Client: The target is a DUF1870 family protein from Enterobacteriaceae: MNRLALIACRRILFLEVEEAATHIAEVSQRTWRYYESGRTQIPATLAEKMEKLMQYHAVIKERMTKDADEHRQKGEGRQVVPYYLTFEDYQKETGLDDVIGFRLDQSVKASLYLEDKVVFY

The starting nanobody is: EVQLVESGGGLVQPGGSLTLSCAASGSTISDYYMAWYRQAPGKKRELVAGIDSEGKAKYMDSVKGRFTISRDNAKNSVYLQMNSLRAEDTAVYYCAAADKKPKILNYWGQGTLVTVSS

Folding the sequences together gives this model.
């Protein structure tokens, strides 16, 4: 995984630099910026964590796509799903306290919206 | 992979009680966050109660003191005891589970209907 792939994966996951640094790599924001600039080599362990997280994003997207397709096949139109704008709203509405989970939820749903699979409320 | 099946829904009079069950299969749920959601016709799906792997429970305000969520990891099951039922509790109730990490509600049951009517 090179620096450009790291940047692209972080942005696909809707993660801010601080969130990725803290919750994926457990490093400072400064250290993460050094990975993305190429000043510091990306550790193999970080590359593996990012690849696993991208695989999990694909798994969640596949499951939500199945649900949306089944909803449409029943003649009920596009599935209406919640879209959480803040971590506080995500915590309140789901009971979950996981920043990565929040960003995955946003990222996958945005992709489904782009593909005309869902609408938000 | 977890499969969730709800049971125990039905017709009940106002002030009555009902126990919902959620049986899980495919994997043990001992490390999972488990939740009950409900959806009334024309309304958005809302969190009713959640319980973490350590047994700490959360409730929406309108059900506090009336509903109790519990888990039995030996039976791989989650329960919702509903007391003092009201007409506004009428909804389809869904069991949901969040994976260990990253925690996202990834598994849903098909739902069980609760109708509170005189």
């Amino acid at each position: 995984m090179n620096r450009l792939a790291l940047i692209a994966c972080r942005r696909i996951l809707f993660l801010e630099v601080e969130e990725a640094a803290t919750h994926i790599a457990e490093v400072s924001q400064r250290t993460w910026r050094y990975y993305e600039s190429g000043r510091t080599q990306i550790p193999a362990t970080l590359a593996e964590k990012m690849e696993k997280l991208m695989q999990y994003h694909a798994v969640i997207k596949e499951r939500m796509t199945k649900d949306a397709d089944e909803h449409r096949q029943k003649g009920e139109g596009r599935q209406v799903v919640p879209y959480y704008l803040t971590f506080e709203d995500y915590q309140k509405e789901t009971g979950l306290d996981d920043v990565i989970g929040f960003r995955l939820d946003q990222s996958v749903k945005a992709s489904l919206y782009l593909e005309d699979k869902v609408v938000f409320y | 992979e977890v499969q969730l099946v709800e049971s125990g829904g039905g017709l009940v009079q106002p002030g009555g009680s009902l126990t919902l069950s959620c049986a899980a299969s495919g994997s043990t749920i001992s490390d999972y966050y488990m939740a009950w959601y409900r959806q009334a016709p024309g309304k958005k799906r809302e969190l009713v109660a959640g319980i973490d792997s350590e047994g700490k429970a959360k409730y929406m305000d309108s059900v506090k003191g009336r509903f109790t969520i519990s888990r039995d990891n030996a039976k791989n099951s989650v329960y919702l005891q509903m007391n003092s039922l009201r007409a506004e509790d009428t909804a389809v109730y869904y069991c949901a589970a969040a994976d260990k990490k990253p925690k996202i509600l990834n598994y849903w049951g098909q739902g069980t209907l609760v109708t509170v009517s005189s």

Consultant: All structures and binding effects discussed here are computed predictions, not measurements.

Client: What do the binder mutations E54K in CDR2 and N106D in CDR3 do?

Consultant: Predicted binding is weaker, so the starting design remains the parent. Binder E54 has no steady contact, while N106 rests on target I60 and hydrogen-bonds through its backbone to target R63. The mutant has no reliable pose, so it is only an inference that a charge suits the greasy I60 poorly.

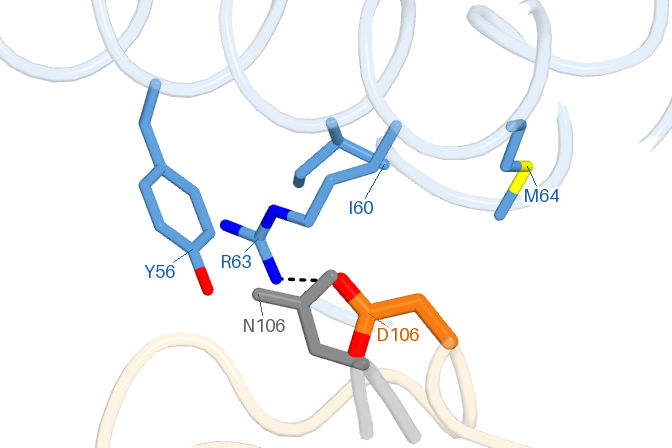
N106D near target Y56, I60, R63 and M64, with the old side chain gray, the new one orange and target residues blue. In every panel, a dashed line is a polar contact in that particular model; the description keeps to bonds found in a majority of the models.

Client: What about K103Y and I104Y in CDR3?

Consultant: That mutant is far less likely to bind, by the model. In the parent, K103 lies against target L96 and D98, its backbone bonding to Y90 and D98, while I104 nestles among target Y56, I60, L104 and D105. The mutant cannot be placed confidently; the rings may be too bulky.

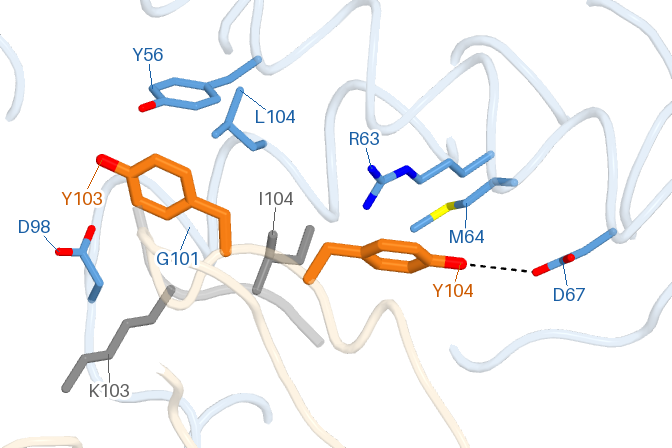
K103Y and I104Y, with target residues including Y56, D98, G101 and L104.

Client: And D52Y in CDR2 with K101Y in CDR3?

Consultant: These are predicted to strengthen binding, and the mutant becomes the parent. Binder D52 has no lasting contact and K101 only grazes target D98. Now Y52 hydrogen-bonds to the backbone of target G95, and Y101 lies against target L53 and Y56, a natural surface for a ring. Either may outweigh the losses elsewhere, which include binder K58's bond to G95.

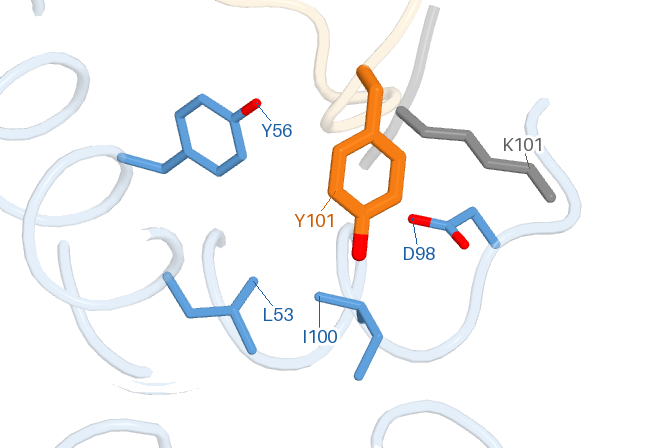
K101Y beside target L53, Y56, D98 and I100.

Client: How do Y101T and Y107R, both in CDR3, fare?

Consultant: The mutant is inferior by the score. The short T101 loses target L53 and Y56, and R107 puts a positive charge beside target R63, where the parent has a ring. Both plausibly hurt, despite a new hydrogen bond from binder D99 to target Y56.

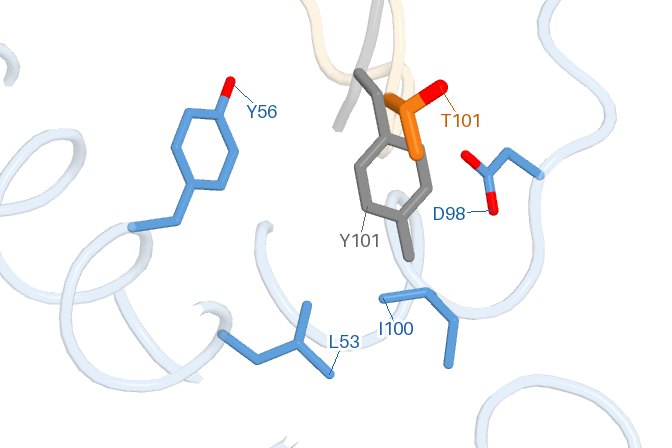
Y101T with target L53, Y56, D98 and I100.

Client: What happens with D99E and I104L in the same loop?

Consultant: Predicted binding is stronger, and both mutations carry forward. Neither acid at binder position 99 holds a steady contact. Leucine keeps isoleucine's contacts with target I60, L104 and D105 and adds G101. Its different branching may fit this hollow better, though the pairing prevents sole credit.

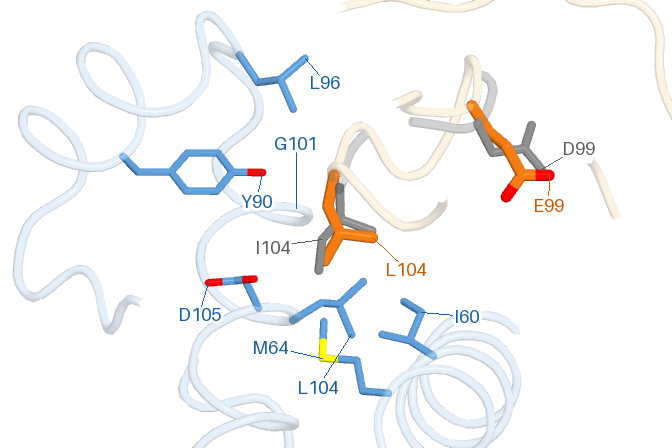
I104L and D99E, with target residues including I60, G101, L104 and D105.

Client: Suppose CDR3 takes A98I and L104K.

Consultant: The model makes binding far less likely and gives no dependable pose. The parent's small A98 touches target L96, and its L104 occupies the hollow beside target I60. Isoleucine may crowd the first site, while lysine would bring charge into the largely nonpolar second.

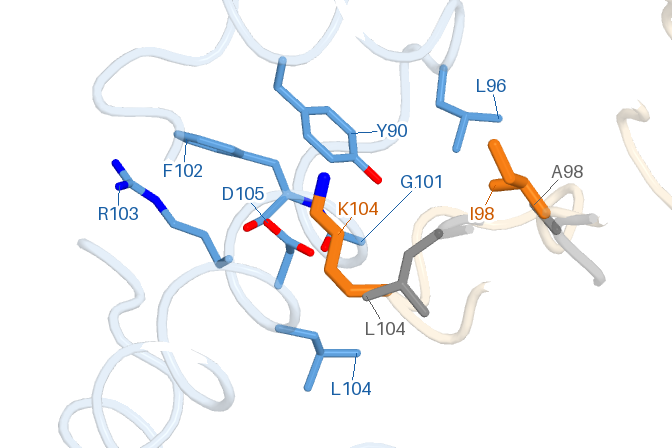
L104K and A98I laid onto the parent's pose, near target L96, G101, L104 and D105.

Client: What about the reversions Y101K and L104I?

Consultant: They are predicted to weaken binding greatly. Binder K101 just brushes target D98, giving up the ring's contacts with L53 and Y56. Binder I104 trades target G101 for Y56. New contacts nearby, including a bond from binder E99 to target Y56, apparently cannot compensate.

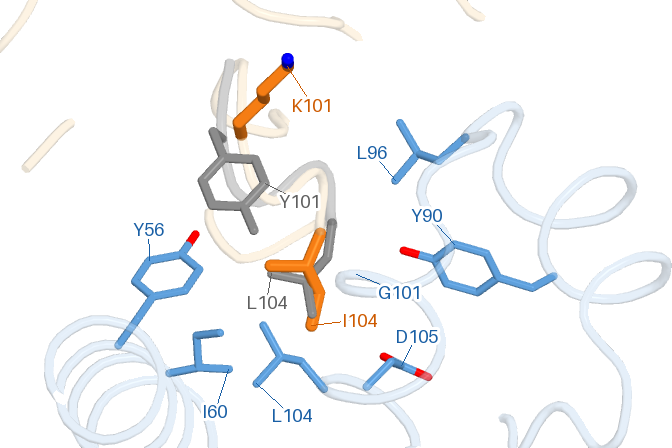
L104I and Y101K amid target Y56, I60, G101 and L104.

Client: And Y101L with Y107F?

Consultant: This mutant is inferior to the parent by the score. Binder L101 scarcely reaches target Y56 and loses L53, suggesting that hydrophobicity alone is insufficient there. Binder F107 still leans on target R63 but lacks the hydroxyl, and tyrosine's hydrogen bond to that arginine disappears.

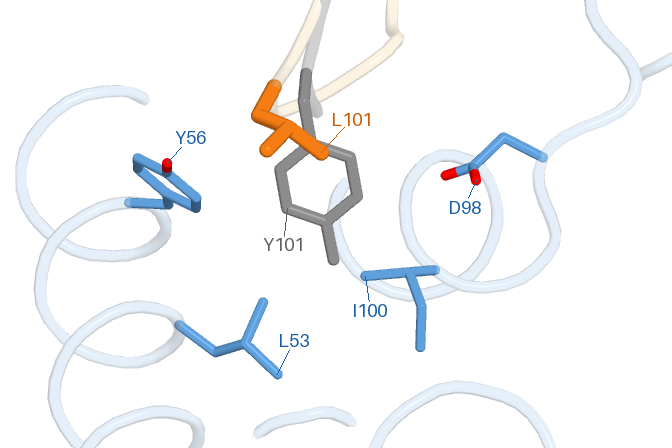
Y101L near target L53, Y56, D98 and I100.

Client: What do N106Q and Y107W give?

Consultant: Weaker predicted binding. Binder Q106 keeps asparagine's packing and hydrogen bonding with target R63 and adds I60. W107 stays against R63 but loses tyrosine's bond. That loss could contribute, though the contacts explain this result only partly.

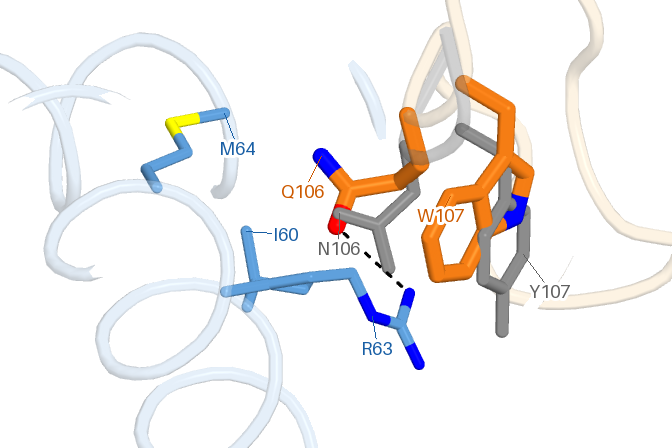
N106Q and Y107W beside target I60, R63 and M64.

Client: How about Y52E and K103G?

Consultant: Binding is much less likely, by the model. Binder E52 loses the bond to target G95 and sits near target D97, where like charges should repel. Binder G103 retains the backbone bond to target Y90 but has no side chain to lay against D98, and may also loosen the loop.

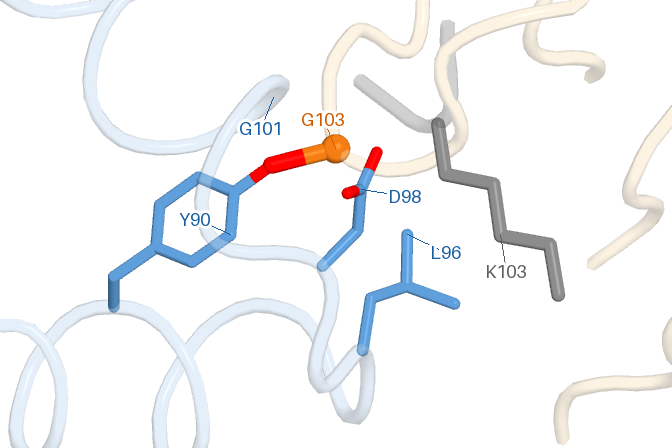
K103G with target Y90, L96, D98 and G101.

Client: What of K103T with Y107H?

Consultant: Predicted binding is far weaker, with no trustworthy pose. The parent's K103 lies along target D98, and its Y107 both touches and bonds to target R63. Branched threonine might distort the loop, and histidine has less reach than tyrosine, but these are guesses.

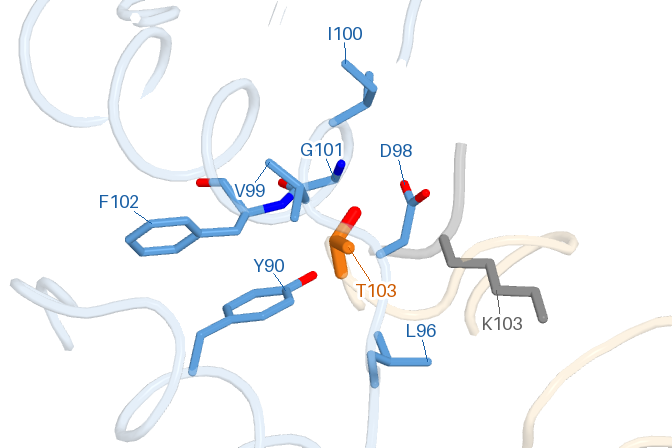
K103T laid onto the parent's pose, near target Y90, L96 and D98.

Client: And K103S with L104F?

Consultant: The mutant is far inferior by the score, and its placement is uncertain. Serine lacks lysine's length and charge beside target D98. Phenylalanine may overfill the space leucine occupies between target I60 and G101, consistent with the earlier tyrosine, although both rings arrive with a mutation at binder position 103.

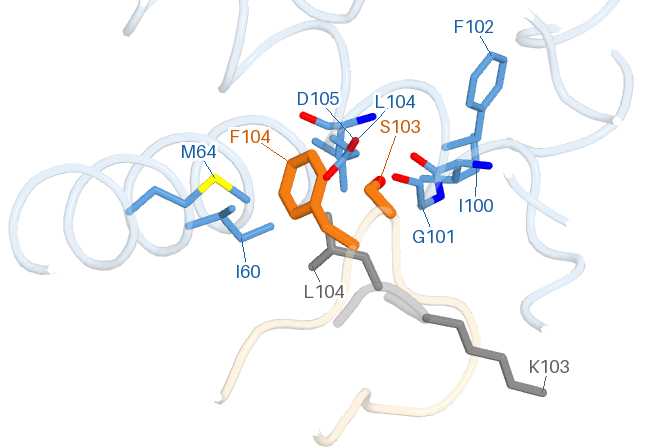
L104F and K103S laid onto the parent's pose, near target I60, G101, L104 and D105.

Client: What comes of Y52H and N106Q?

Consultant: They are predicted to weaken binding sharply. The parent's Y52 bonds to target G95 and its N106 to target R63, but the mutant has no convincing pose to compare. Since Q106 keeps its contacts in an earlier mutant, suspicion leans toward the shorter H52, without proof.

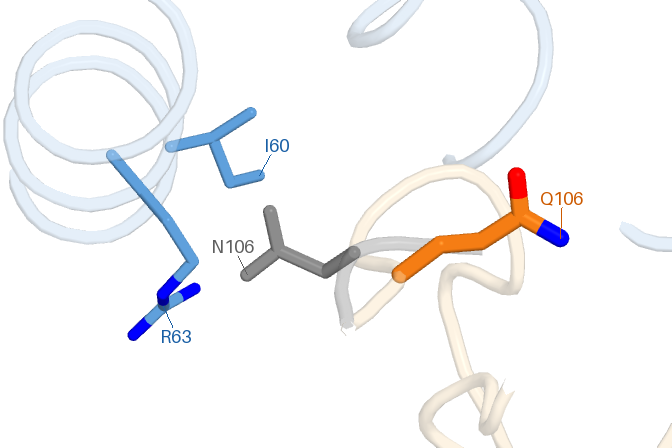
N106Q laid onto the parent's pose, beside target I60 and R63.

Client: How do K58R in CDR2 and N106L fare?

Consultant: This mutant is more likely to bind, by the model, and becomes the parent. Binder R58 keeps lysine's contact with target G95 and adds a hydrogen bond to the Q91 backbone. Binder L106 gives up the bond to target R63 but spreads across I60, R63 and M64, a helical patch whose greasy surface probably suits leucine. Either gain may offset the lost contact between binder L104 and target L104.

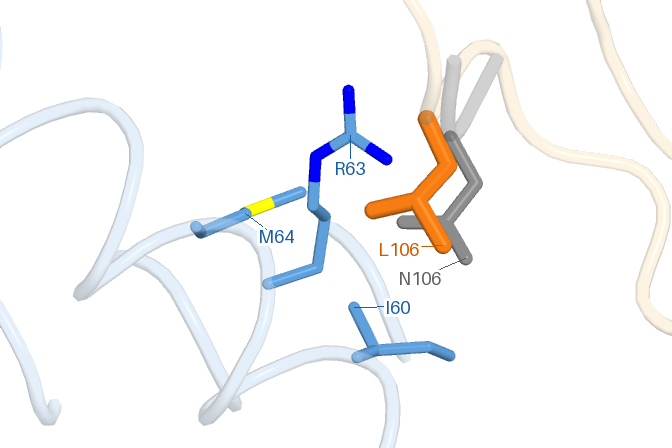
N106L against target I60, R63 and M64.

Client: What about R58Y, with L105F in CDR3?

Consultant: Predicted binding is essentially unchanged, so the parent stays. Binder Y58 bonds to the backbone of target T94 instead of Q91, and F105 touches target L96 as well as T94. However, binder Y33 loses its bond to T94 and binder A98 its contact with L96, so gains and losses may cancel.

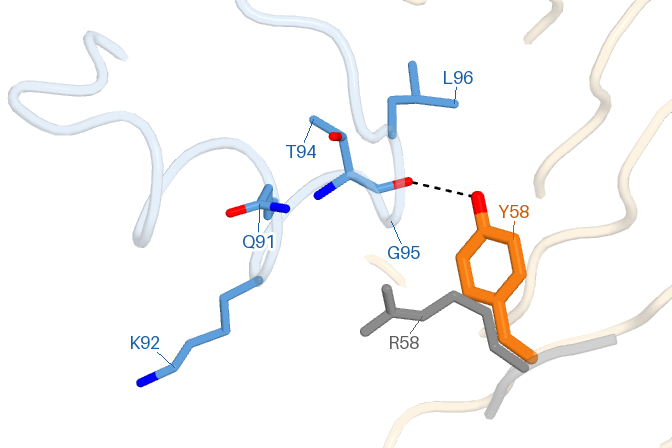
R58Y near target Q91, K92, T94, G95 and L96.

Client: And L104D with Y107A?

Consultant: By the model, binding is far less likely, and no clear pose emerges. Aspartate would replace leucine's packing on target I60, G101 and D105 with a partly buried charge near another acid. Alanine removes the ring resting on target R63. Either could be costly.

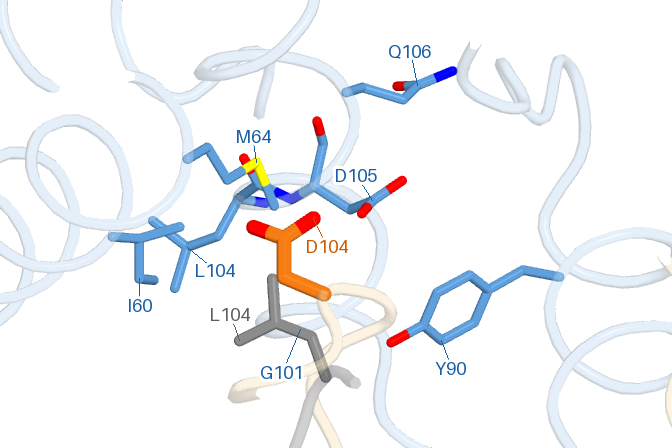
L104D laid onto the parent's pose, near target I60, G101, L104 and D105.

Client: What do P102A and L106V do in CDR3?

Consultant: They are predicted to weaken binding. Binder A102 keeps proline's contact with target Y56 but loses target L104, while V106 reaches target I60 without R63 or M64. Binder K103 also loses its backbone bond to target D98, perhaps because proline helps hold the loop's shape.

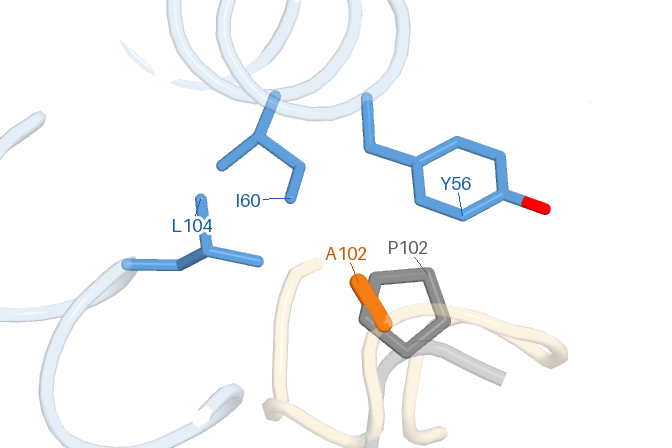
P102A beside target Y56, I60 and L104.

Client: How about L106Y with Y107A?

Consultant: That mutant is far inferior by the score. Binder Y106 retains target I60 and R63 and adds a hydrogen bond to the arginine, but loses M64. Binder A107 no longer reaches R63, and Y101 slips off target Y56. The new bond seems a poor exchange for that packing.

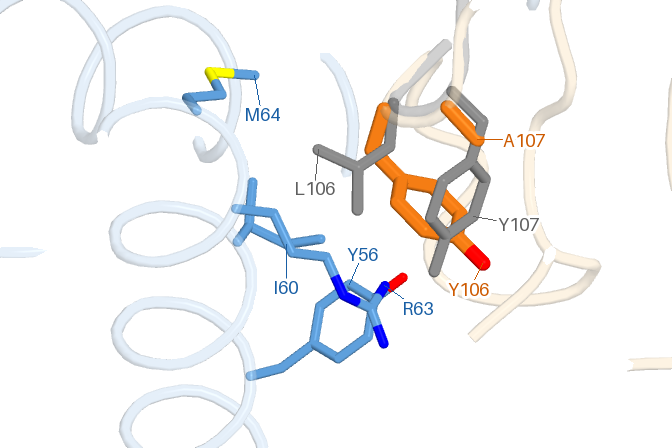
L106Y and Y107A with target Y56, I60, R63 and M64.

Client: Which design is best overall?

Consultant: The parent carrying D52Y, K58R, D99E, K101Y, I104L and N106L. Its predicted binding is far stronger than the starting design's, and its interface is confidently modelled. Its sequence is: EVQLVESGGGLVQPGGSLTLSCAASGSTISDYYMAWYRQAPGKKRELVAGIYSEGKARYMDSVKGRFTISRDNAKNSVYLQMNSLRAEDTAVYYCAAAEKYPKLLLYWGQGTLVTVSS

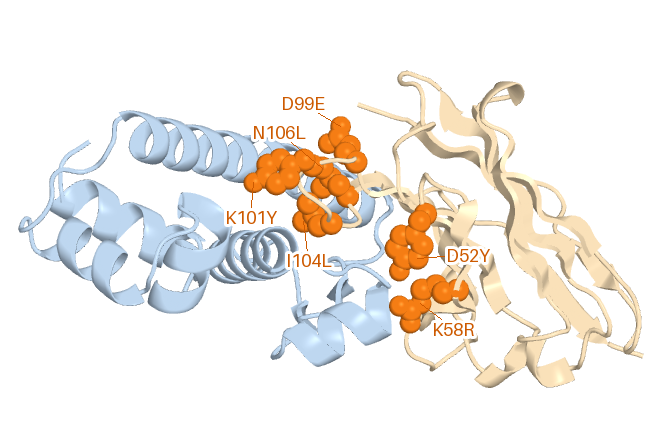
The whole final complex, with the target pale blue, the binder pale orange and side chains that differ from the start as orange spheres.

Client: So what does this target want from a binder?

Consultant: The predictions favor a CDR3 that fits closely against the target's helices. That means tyrosine at 101 against target Y56, proline at 102 against target Y56 and L104, and leucine at 104 between target I60, G101 and D105. Leucine at 106 covers target I60, R63 and M64, and tyrosine at 107 rests on R63. Lysine at 103 lies along target D98, with its backbone bonding to Y90 and D98.

They also favor hydrogen bonds to the target backbone from Q91 to G95, supplied by binder Y52 and R58 along with the unvaried Y33 and Y37.

They disfavor charges or aromatic rings at binder position 104, like charges facing target R63 or D97, and smaller side chains at binder positions 101, 102, 103 and 107. Because the mutations come in pairs, each single-position preference remains an inference.